The target is a PIN domain-containing protein from Lentisphaera.

Target sequence: MNILLDTHAFICFSSNQMDKLSQKAISSFLGINNEIFLSKASIWEMAIKINIGKIRLSKSVESLISTAVKNNIKILNTELKHILNYQKLKLHHNDPFDRLIISSAYSEQMKIISCDEKFSLYEEIVDIIW

Starting minibinder: MSLEEEFFRIVEKYIEDEEDRREAEEKVREAVREEDSLVMKLRKLLEGPWKKAKGISKLVEEFAEVLLQ

A model of the two together, with the target as the first chain:
């Protein structure tokens, strides 16, 4: 199955913060029949948050992405249909990065790994793994 | 038991071919040395010759249990 990581889950996987992940999230990430994706929305979100001092990572975003790609994580480009479907999402919250991740997963028929309870508000249209 | 030894035990339990076992253990050793990349390197390892392993789903669960310790 195709699985999209939310931004927080990606940071946890790339920084070996396993105690912040569920066993179901880890097992899904390691599953041999699963393709793992990272959205460019997450990359943009990380770049912004580092630039404004909201998060600090031990390695650069470029290094984290390079490692992810070398380990067969795929980068999901943002397509026009992801943006158009974004407009159709119920407004349960205002975070534009999370909503673009949700619309992208919906558009591509992907599941999302996320512990954020705000993602569960969209469970009618996207399967959330945690 | 060390983190390496726990993963080696799982590798030996599920991978029957000696050459595949040696390769898997070497990649596990490398992955453990660079803690920040551990789970990503394990994911790549599991995509390789392990597709033929009987009980691969159970192996994945055991790896996840070790990672959560």
């Amino acid at each position: 199955m195709n699985i999209l990581l939310d931004t927080h889950a990606f940071i946890c996987f790339s920084s070996n913060q396993m105690d912040k992940l569920s066993q179901k999230a880890i097992s899904s990430f390691l599953g041999i029949n699963n393709e793992i994706f990272l959205s460019k929305a997450s990359i943009w979100e990380m770049a912004i948050k580092i630039n404004i001092g909201k998060i600090r990572l031990s390695k650069s975003v470029e290094s984290l992405i390079s490692t992810a790609v070398k380990n067969n994580i795929k980068i999901l480009n943002t397509e026009l249909k992801h943006i158009l479907n974004y407009q159709k999402l119920k407004l349960h919250h205002n975070d534009p990065f999370d909503r673009l991740i949700i619309s992208s997963a919906y558009s591509e028929q992907m599941k999302i790994i996320s512990c954020d309870e705000k993602f569960s508000l969209y469970e009618e249209i996207v399967d959330i793994i945690w | 038991m060390s983190l390496e030894e726990e993963f080696f035990r799982i590798v030996e339990k599920y991978i029957e071919d000696e050459e595949d076992r040696r390769e898997a253990e070497e990649k596990v050793r490398e992955a453990v040395r660079e803690e920040d990349s551990l789970v990503m390197k394990l994911r790549k390892l599991l995509e390789g010759p392990w597709k033929k392993a009987k009980g691969i789903s159970k192996l994945v669960e055991e790896f996840a249990e070790v990672l959560l310790q």

All structures and outcomes here are computed rather than measured, with each effect drawn from a comparison of predicted interfaces.

## Trial 1: Leucines on helix 4

What does Glu61Leu + Glu65Leu do to the starting binder, our first baseline? It brings a large predicted loss. Both glutamates lie on helix 4 and graze the target's Gln23, with Glu61 also near target Ser27. The variant cannot be placed reliably, so there are no new contacts to explain the drop. This polar edge may be a poor home for two greasy side chains.

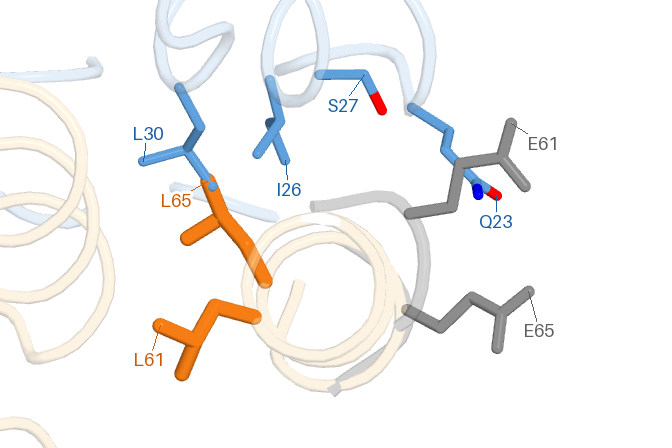
Glu61Leu + Glu65Leu laid onto the earlier pose, with old side chains in gray, new ones in orange, and target Gln23, Ile26, Ser27 and Leu30 in blue. Dashes in these pictures mark polar contacts in a single prediction; the description keeps to bonds found in a majority of the models.

## Trial 2: An amide at position 40

How does the binder take Met40Gln, on helix 3? The calculation strongly disfavors it. Met40 sits in a mostly hydrophobic target pocket lined by Phe10, Phe13, Ser14, Phe29, Ala68, Asn71 and Ile73. With glutamine, no dependable binding mode emerges. The side chains are similar in length, so the likely problem is the cost of burying a polar amide.

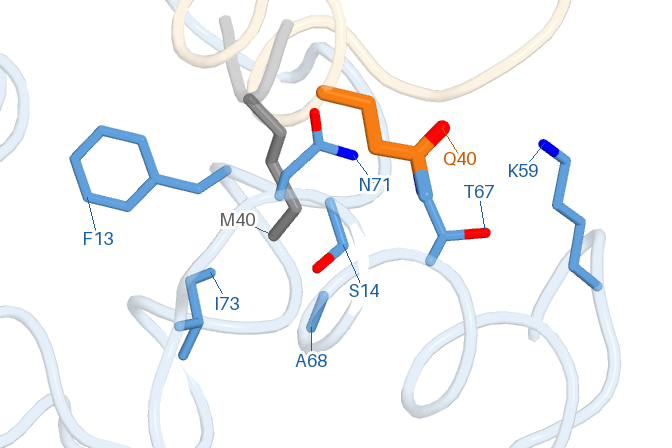
Met40Gln among target residues including Phe13, Ser14, Ala68, Asn71 and Ile73.

## Trial 3: Phenylalanine and valine

What about Met40Phe + Leu68Val? This pair is expected to enhance affinity and becomes the baseline. Phe40 meets the same pocket residues as methionine, while Val68, on helix 4, keeps leucine's contacts with target Gln23 and Ile26. The binder's Arg43 also comes to rest against target Ile73. Both changes preserve hydrophobic character while altering shape, and this trial cannot say which is responsible.

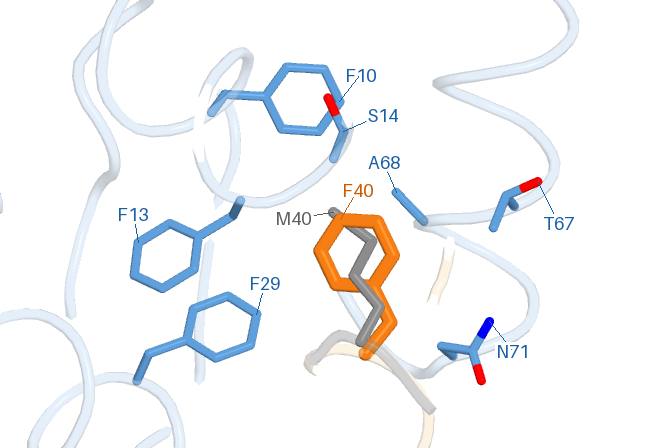
Met40Phe with target Phe10, Phe13, Ser14, Phe29 and their neighbors.

## Trial 4: A hydroxyl at position 63

Does Phe63Tyr make a difference on helix 4? It does, scoring below the baseline. Either ring only brushes target Leu30. Elsewhere, the backbone of binder Leu38 gains a hydrogen bond to target Asn16, and binder Arg43 loses touch with target Ile73. These small shifts offer no clear explanation.

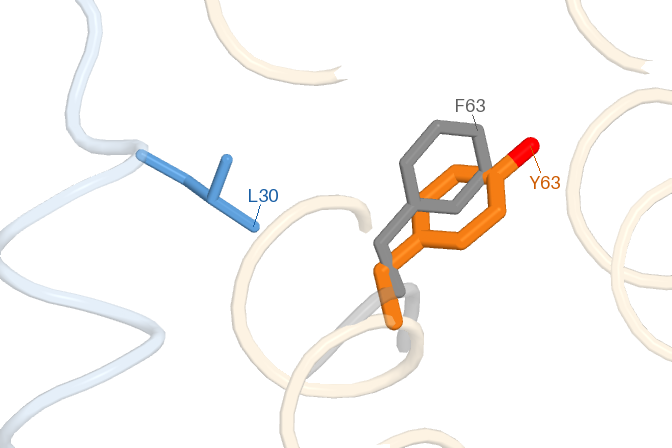
Phe63Tyr beside target Leu30.

## Trial 5: Two smaller side chains

What happens with Arg43Ala + Leu67Ser? The combination is expected to hurt. From helix 3, Arg43 hydrogen-bonds to the target backbone at Phe29, Asn34 and Asn72 and lies against Phe29, Ile36 and Ile73. Alanine keeps only the packing with Phe29. On helix 4, Ser67 still reaches target Met18 but gives up Ile26. Binder loop residues 35 to 37 form new hydrogen bonds, apparently too little to offset what the shorter side chains lose.

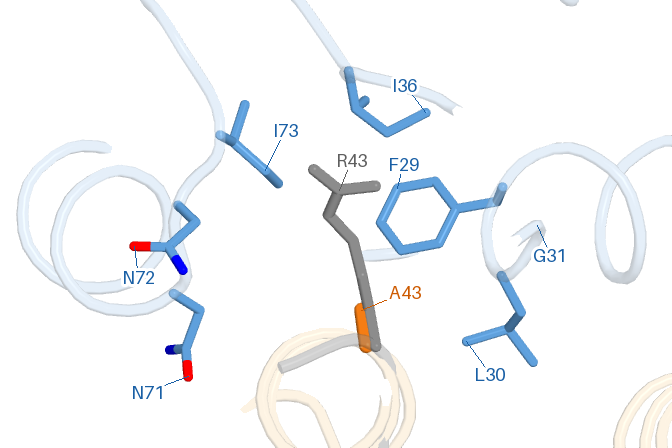
Arg43Ala facing target residues including Phe29, Ile36, Asn72 and Ile73.

## Trial 6: A charge reversal

Does flipping a charge with Glu65Lys matter? The variant scores about level with the baseline and is not kept. Lysine leans on target Gln23 just as glutamate does. That partner is neutral, which may be why the sign of the charge counts for little.

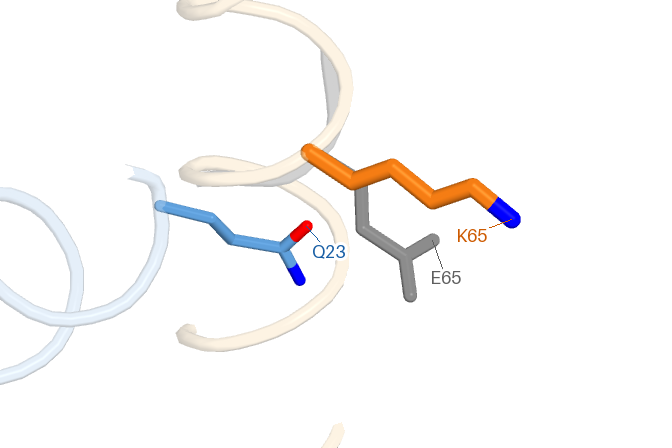
Glu65Lys next to target Gln23.

## Trial 7: Proline and glutamine

How does Asp36Pro + Arg43Gln fare? It scores far below the baseline, and the binder's position becomes uncertain. In the baseline, loop residue Asp36 forms a salt bridge with target Lys59. Proline removes that charge and constrains the backbone, while glutamine has less reach and fewer hydrogen-bond donors than arginine to offer the target backbone. Either change, or both, could be at fault.

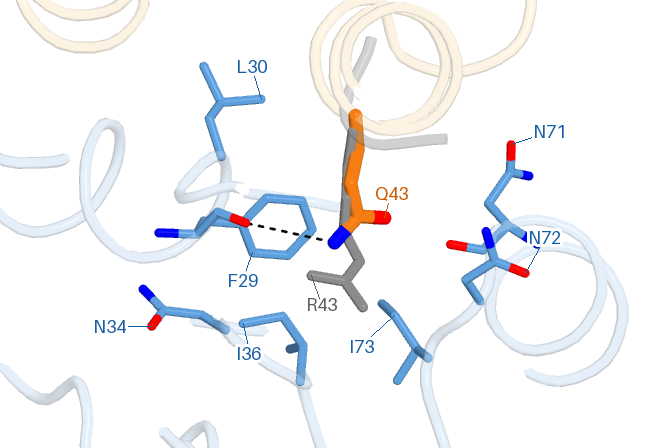
Arg43Gln with target Phe29, Asn34, Ile36, Asn72 and nearby residues.

## Trial 8: Tyrosine and valine

What comes of Phe40Tyr + Leu67Val? Predicted affinity is essentially unchanged, and the baseline stays. Tyr40 remains in the pocket but trades target Phe10 and Phe13 for Thr67, perhaps because its hydroxyl prefers more polar surroundings. Val67 holds on to target Met18 and Ile26, suggesting that a smaller hydrophobic residue can serve there, although opposing effects could be cancelling.

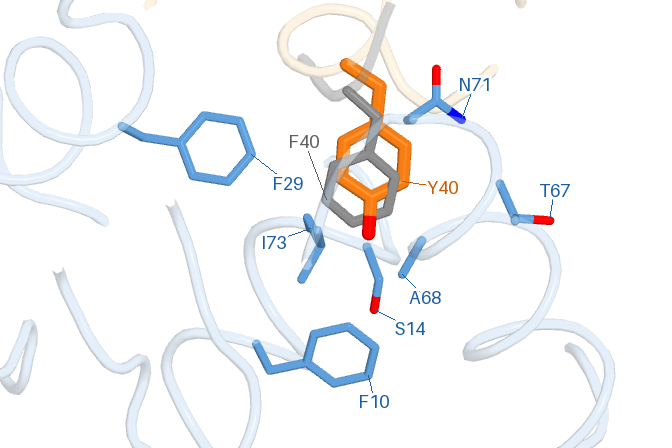
Phe40Tyr amid target residues including Phe10, Ser14, Phe29 and Thr67.

## Trial 9: A ring at position 42

How does helix 3 respond to Leu42Phe? The change is expected to reduce affinity. Like leucine, phenylalanine only skims target Leu30, so the added bulk buys no packing. Binder Ser37 and Leu38 pick up contacts around target Phe13, Ser14 and Asn16, which leaves the loss unexplained by the interface.

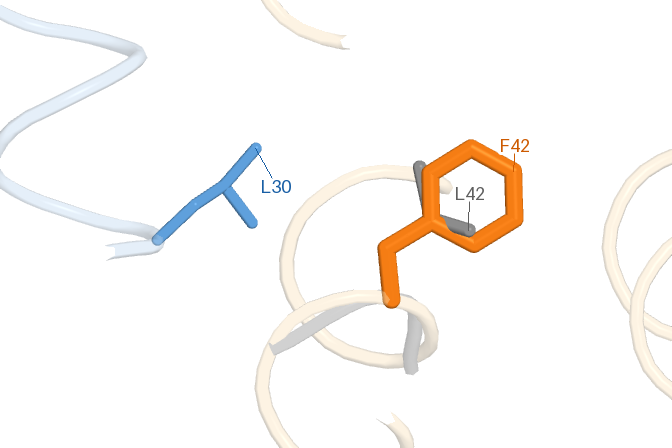
Leu42Phe near target Leu30.

## Trial 10: Replacing two glutamates

What is the effect of Glu35His + Glu65Gln? The calculation has no real preference, so neither change is carried forward. Binder loop residue 35 bonds to target Asn16 through its backbone, which histidine can do equally well. Gln65 maintains the contact with target Gln23, and binder Phe40 slips away from target Ala68. Neither negative charge appears essential.

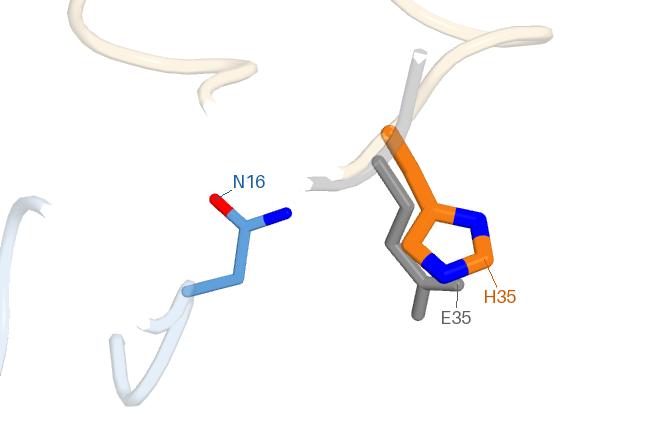
Glu35His alongside target Asn16.

## Trial 11: An amide at position 60

Where does Val60Asn leave the design? It is a predicted loss. Val60, on helix 4, nestles against target Ser27 and Leu30. Asparagine still touches Leu30 and adds a hydrogen bond to its backbone, but loses Ser27. The new bond probably fails to repay the lost packing and the cost of stripping water from an amide.

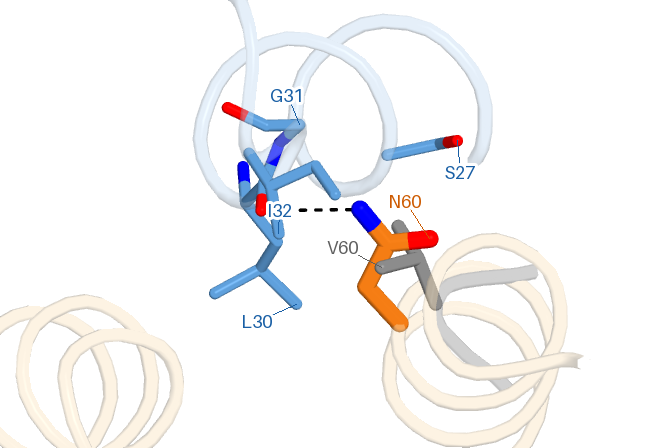
Val60Asn with target Ser27, Leu30, Gly31 and Ile32.

## Trial 12: An amide at position 46

And what of Leu46Gln, on helix 3? It is favored by the calculation and joins the baseline. Where leucine rests on target Leu30, glutamine reaches the adjoining target loop, hydrogen-bonding to the backbone of Gly31 and lying against Ile32. Binder Val60 also gains contact with Ile32, while binder Arg43 adds packing with target Asn72 and loses its bond to Asn34. Loops often leave backbone groups free for bonding, which plausibly suits an amide here.

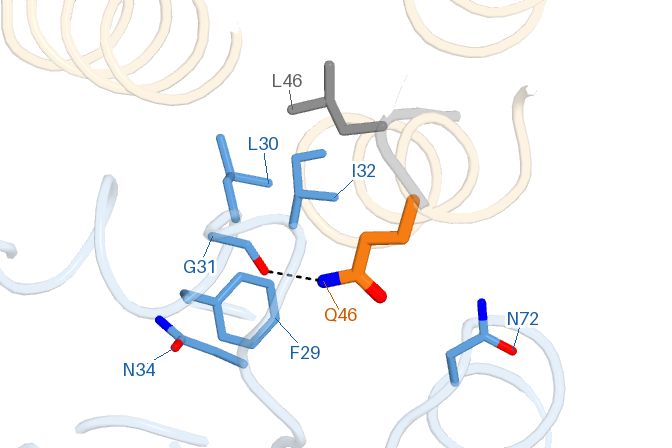
Leu46Gln by target residues including Leu30, Gly31, Ile32 and Asn34.

## Trial 13: From amide to acid

Does the near-identical shape of Gln46Glu give the same result? No, it scores below the new baseline. Glutamate keeps the contact with target Ile32 but loses the hydrogen bond to Gly31, and the packing just gained by binder Arg43 and Val60 disappears. A charged carboxylate cannot donate to a backbone carbonyl, so glutamine's advantage likely comes from being a donor.

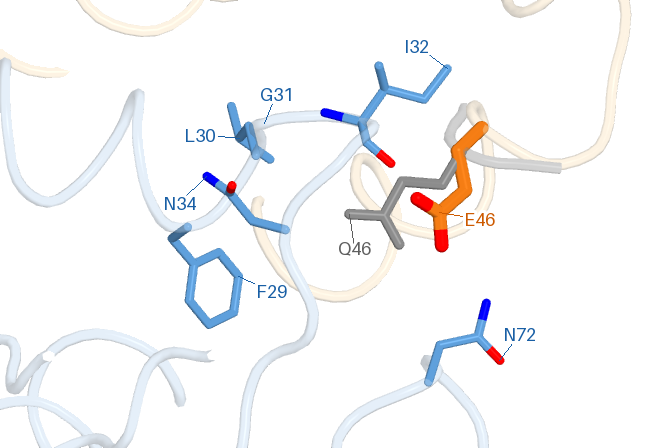
Gln46Glu with target Leu30, Gly31, Ile32, Asn34 and their neighbors.

## Trial 14: Threonine and lysine

What follows from Ser37Thr + Leu42Lys? The pair is expected to reduce affinity sharply. Lys42 exchanges leucine's packing on target Leu30 for hydrogen bonds to the backbone of Gly31 and Asn34, and the whole binder shifts. Loop residue 37 moves from the fringe of target Lys59 and Thr67 to that of Asn16 and Met18. Binder Asp36 loses its salt bridge, and binder Val39 parts from target Phe13 and Met18. The new bonds seem a poor trade for that disruption.

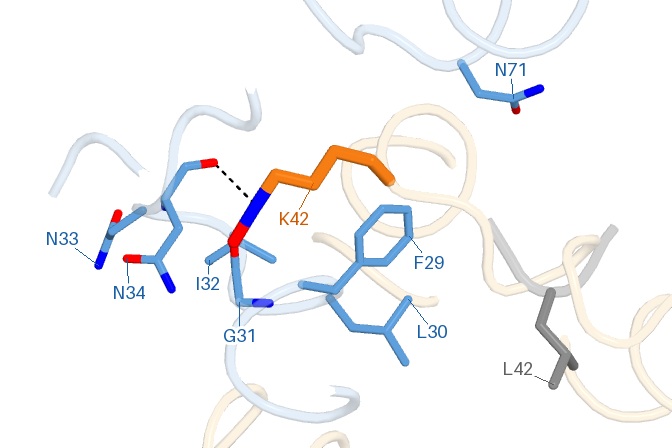
Leu42Lys with the old binder laid onto the new pose, near target Leu30, Gly31, Ile32 and Asn34.

## Trial 15: Two tyrosines

How does Leu38Tyr + Phe40Tyr compare? The calculation disfavors it. On helix 3, Tyr38 turns a glancing contact with target Asn16 into packing and a backbone hydrogen bond. However, Tyr40 again loses target Phe10 and Phe13, and binder Arg43 gives up bonds to the target backbone at Asn71 and Asn72 while regaining Asn34. Since Tyr40 is tolerated alongside Val67 in trial 8, it cannot simply take all the blame.

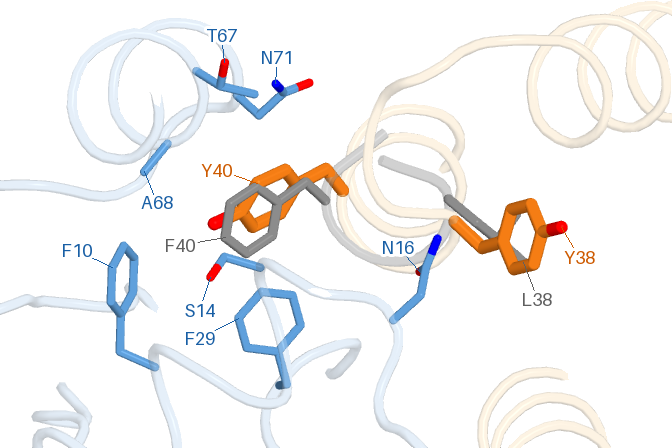
Leu38Tyr + Phe40Tyr with target residues including Phe10, Ser14, Asn16 and Phe29.

## Trial 16: Lysine at position 65 again

Does Glu65Lys behave differently now that the binder has Gln46? Again there is no appreciable predicted gain or loss, and glutamate stays. Both side chains lie against target Gln23, reinforcing the impression that charge matters little at this spot.

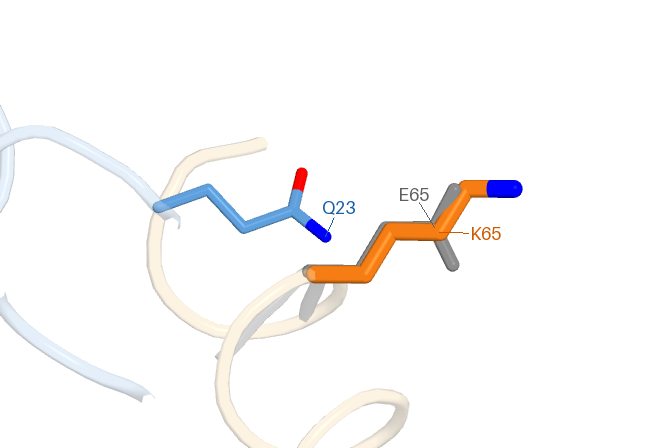
Glu65Lys beside target Gln23.

## Trial 17: Methionine revisited

What if Phe40Met restores the original pocket residue? This is expected to help, and it becomes the baseline. Methionine drops the contacts with target Phe10 and Thr67 but keeps Phe13, Ser14, Phe29, Ala68, Asn71 and Ile73. Binder Val39 gains a backbone hydrogen bond to target Asn16, and binder Val60 reaches target Gly31. A flexible side chain may let the helices settle more closely. The result also hints that Leu68Val supplies the gain in trial 3, though that change is never tested alone.

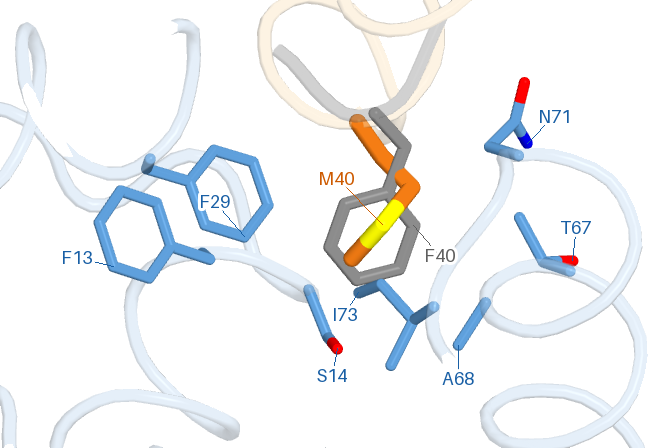
Phe40Met among target residues including Phe13, Ser14, Phe29, Ala68 and Ile73.

## What this target wants

The best design comes from trial 17. It differs from the starting binder by Leu46Gln + Leu68Val, scores far above it, and has a confidently predicted interface.

Final sequence: MSLEEEFFRIVEKYIEDEEDRREAEEKVREAVREEDSLVMKLRKLQEGPWKKAKGISKLVEEFAEVLVQ

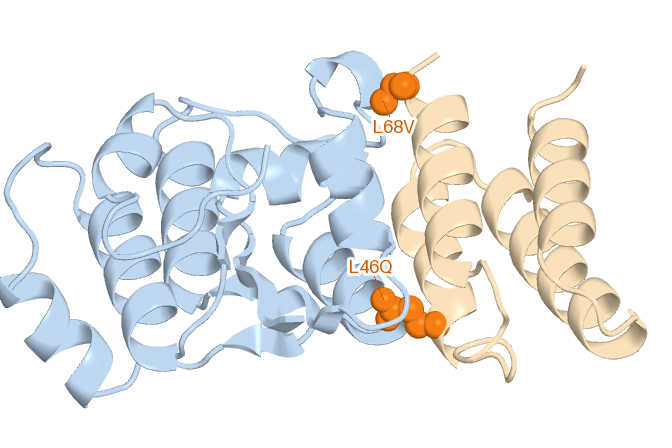
The final complex, with the target in pale blue, the binder in pale orange, and the Leu46Gln + Leu68Val side chains as orange spheres.

The predictions favor a hydrophobic center on binder helix 3. Position 40 fills the pocket around target Phe13, Phe29 and Ile73, where methionine beats phenylalanine in a direct comparison and glutamine is strongly disfavored. Next door, binder Val39 covers target Phe13, Met18, Phe29 and Leu30. Beside this center, the preference is for long hydrogen-bond donors that reach the target backbone: binder Arg43 to Phe29, Asn71 and Asn72, and binder Gln46 to Gly31 and Asn34. The binder's Lys44 and Glu47 add further hydrogen bonds but are untested.

On helix 4, the favored design lays nonpolar Val60, Ala64, Leu67 and Val68 along the target from Gln23 to Ile32. Binder positions 35 and 65 appear to accept other polar residues.

The predictions argue against an acid at binder position 46, asparagine at 60, phenylalanine at 42 and tyrosine at 63. Paired changes also advise caution about shortening Arg43, disturbing Asp36, putting tyrosine at 38 or lysine at 42, and making both 61 and 65 leucine. An added hydrogen bond is not enough for a predicted gain, and it seems most useful when the surrounding packing is preserved.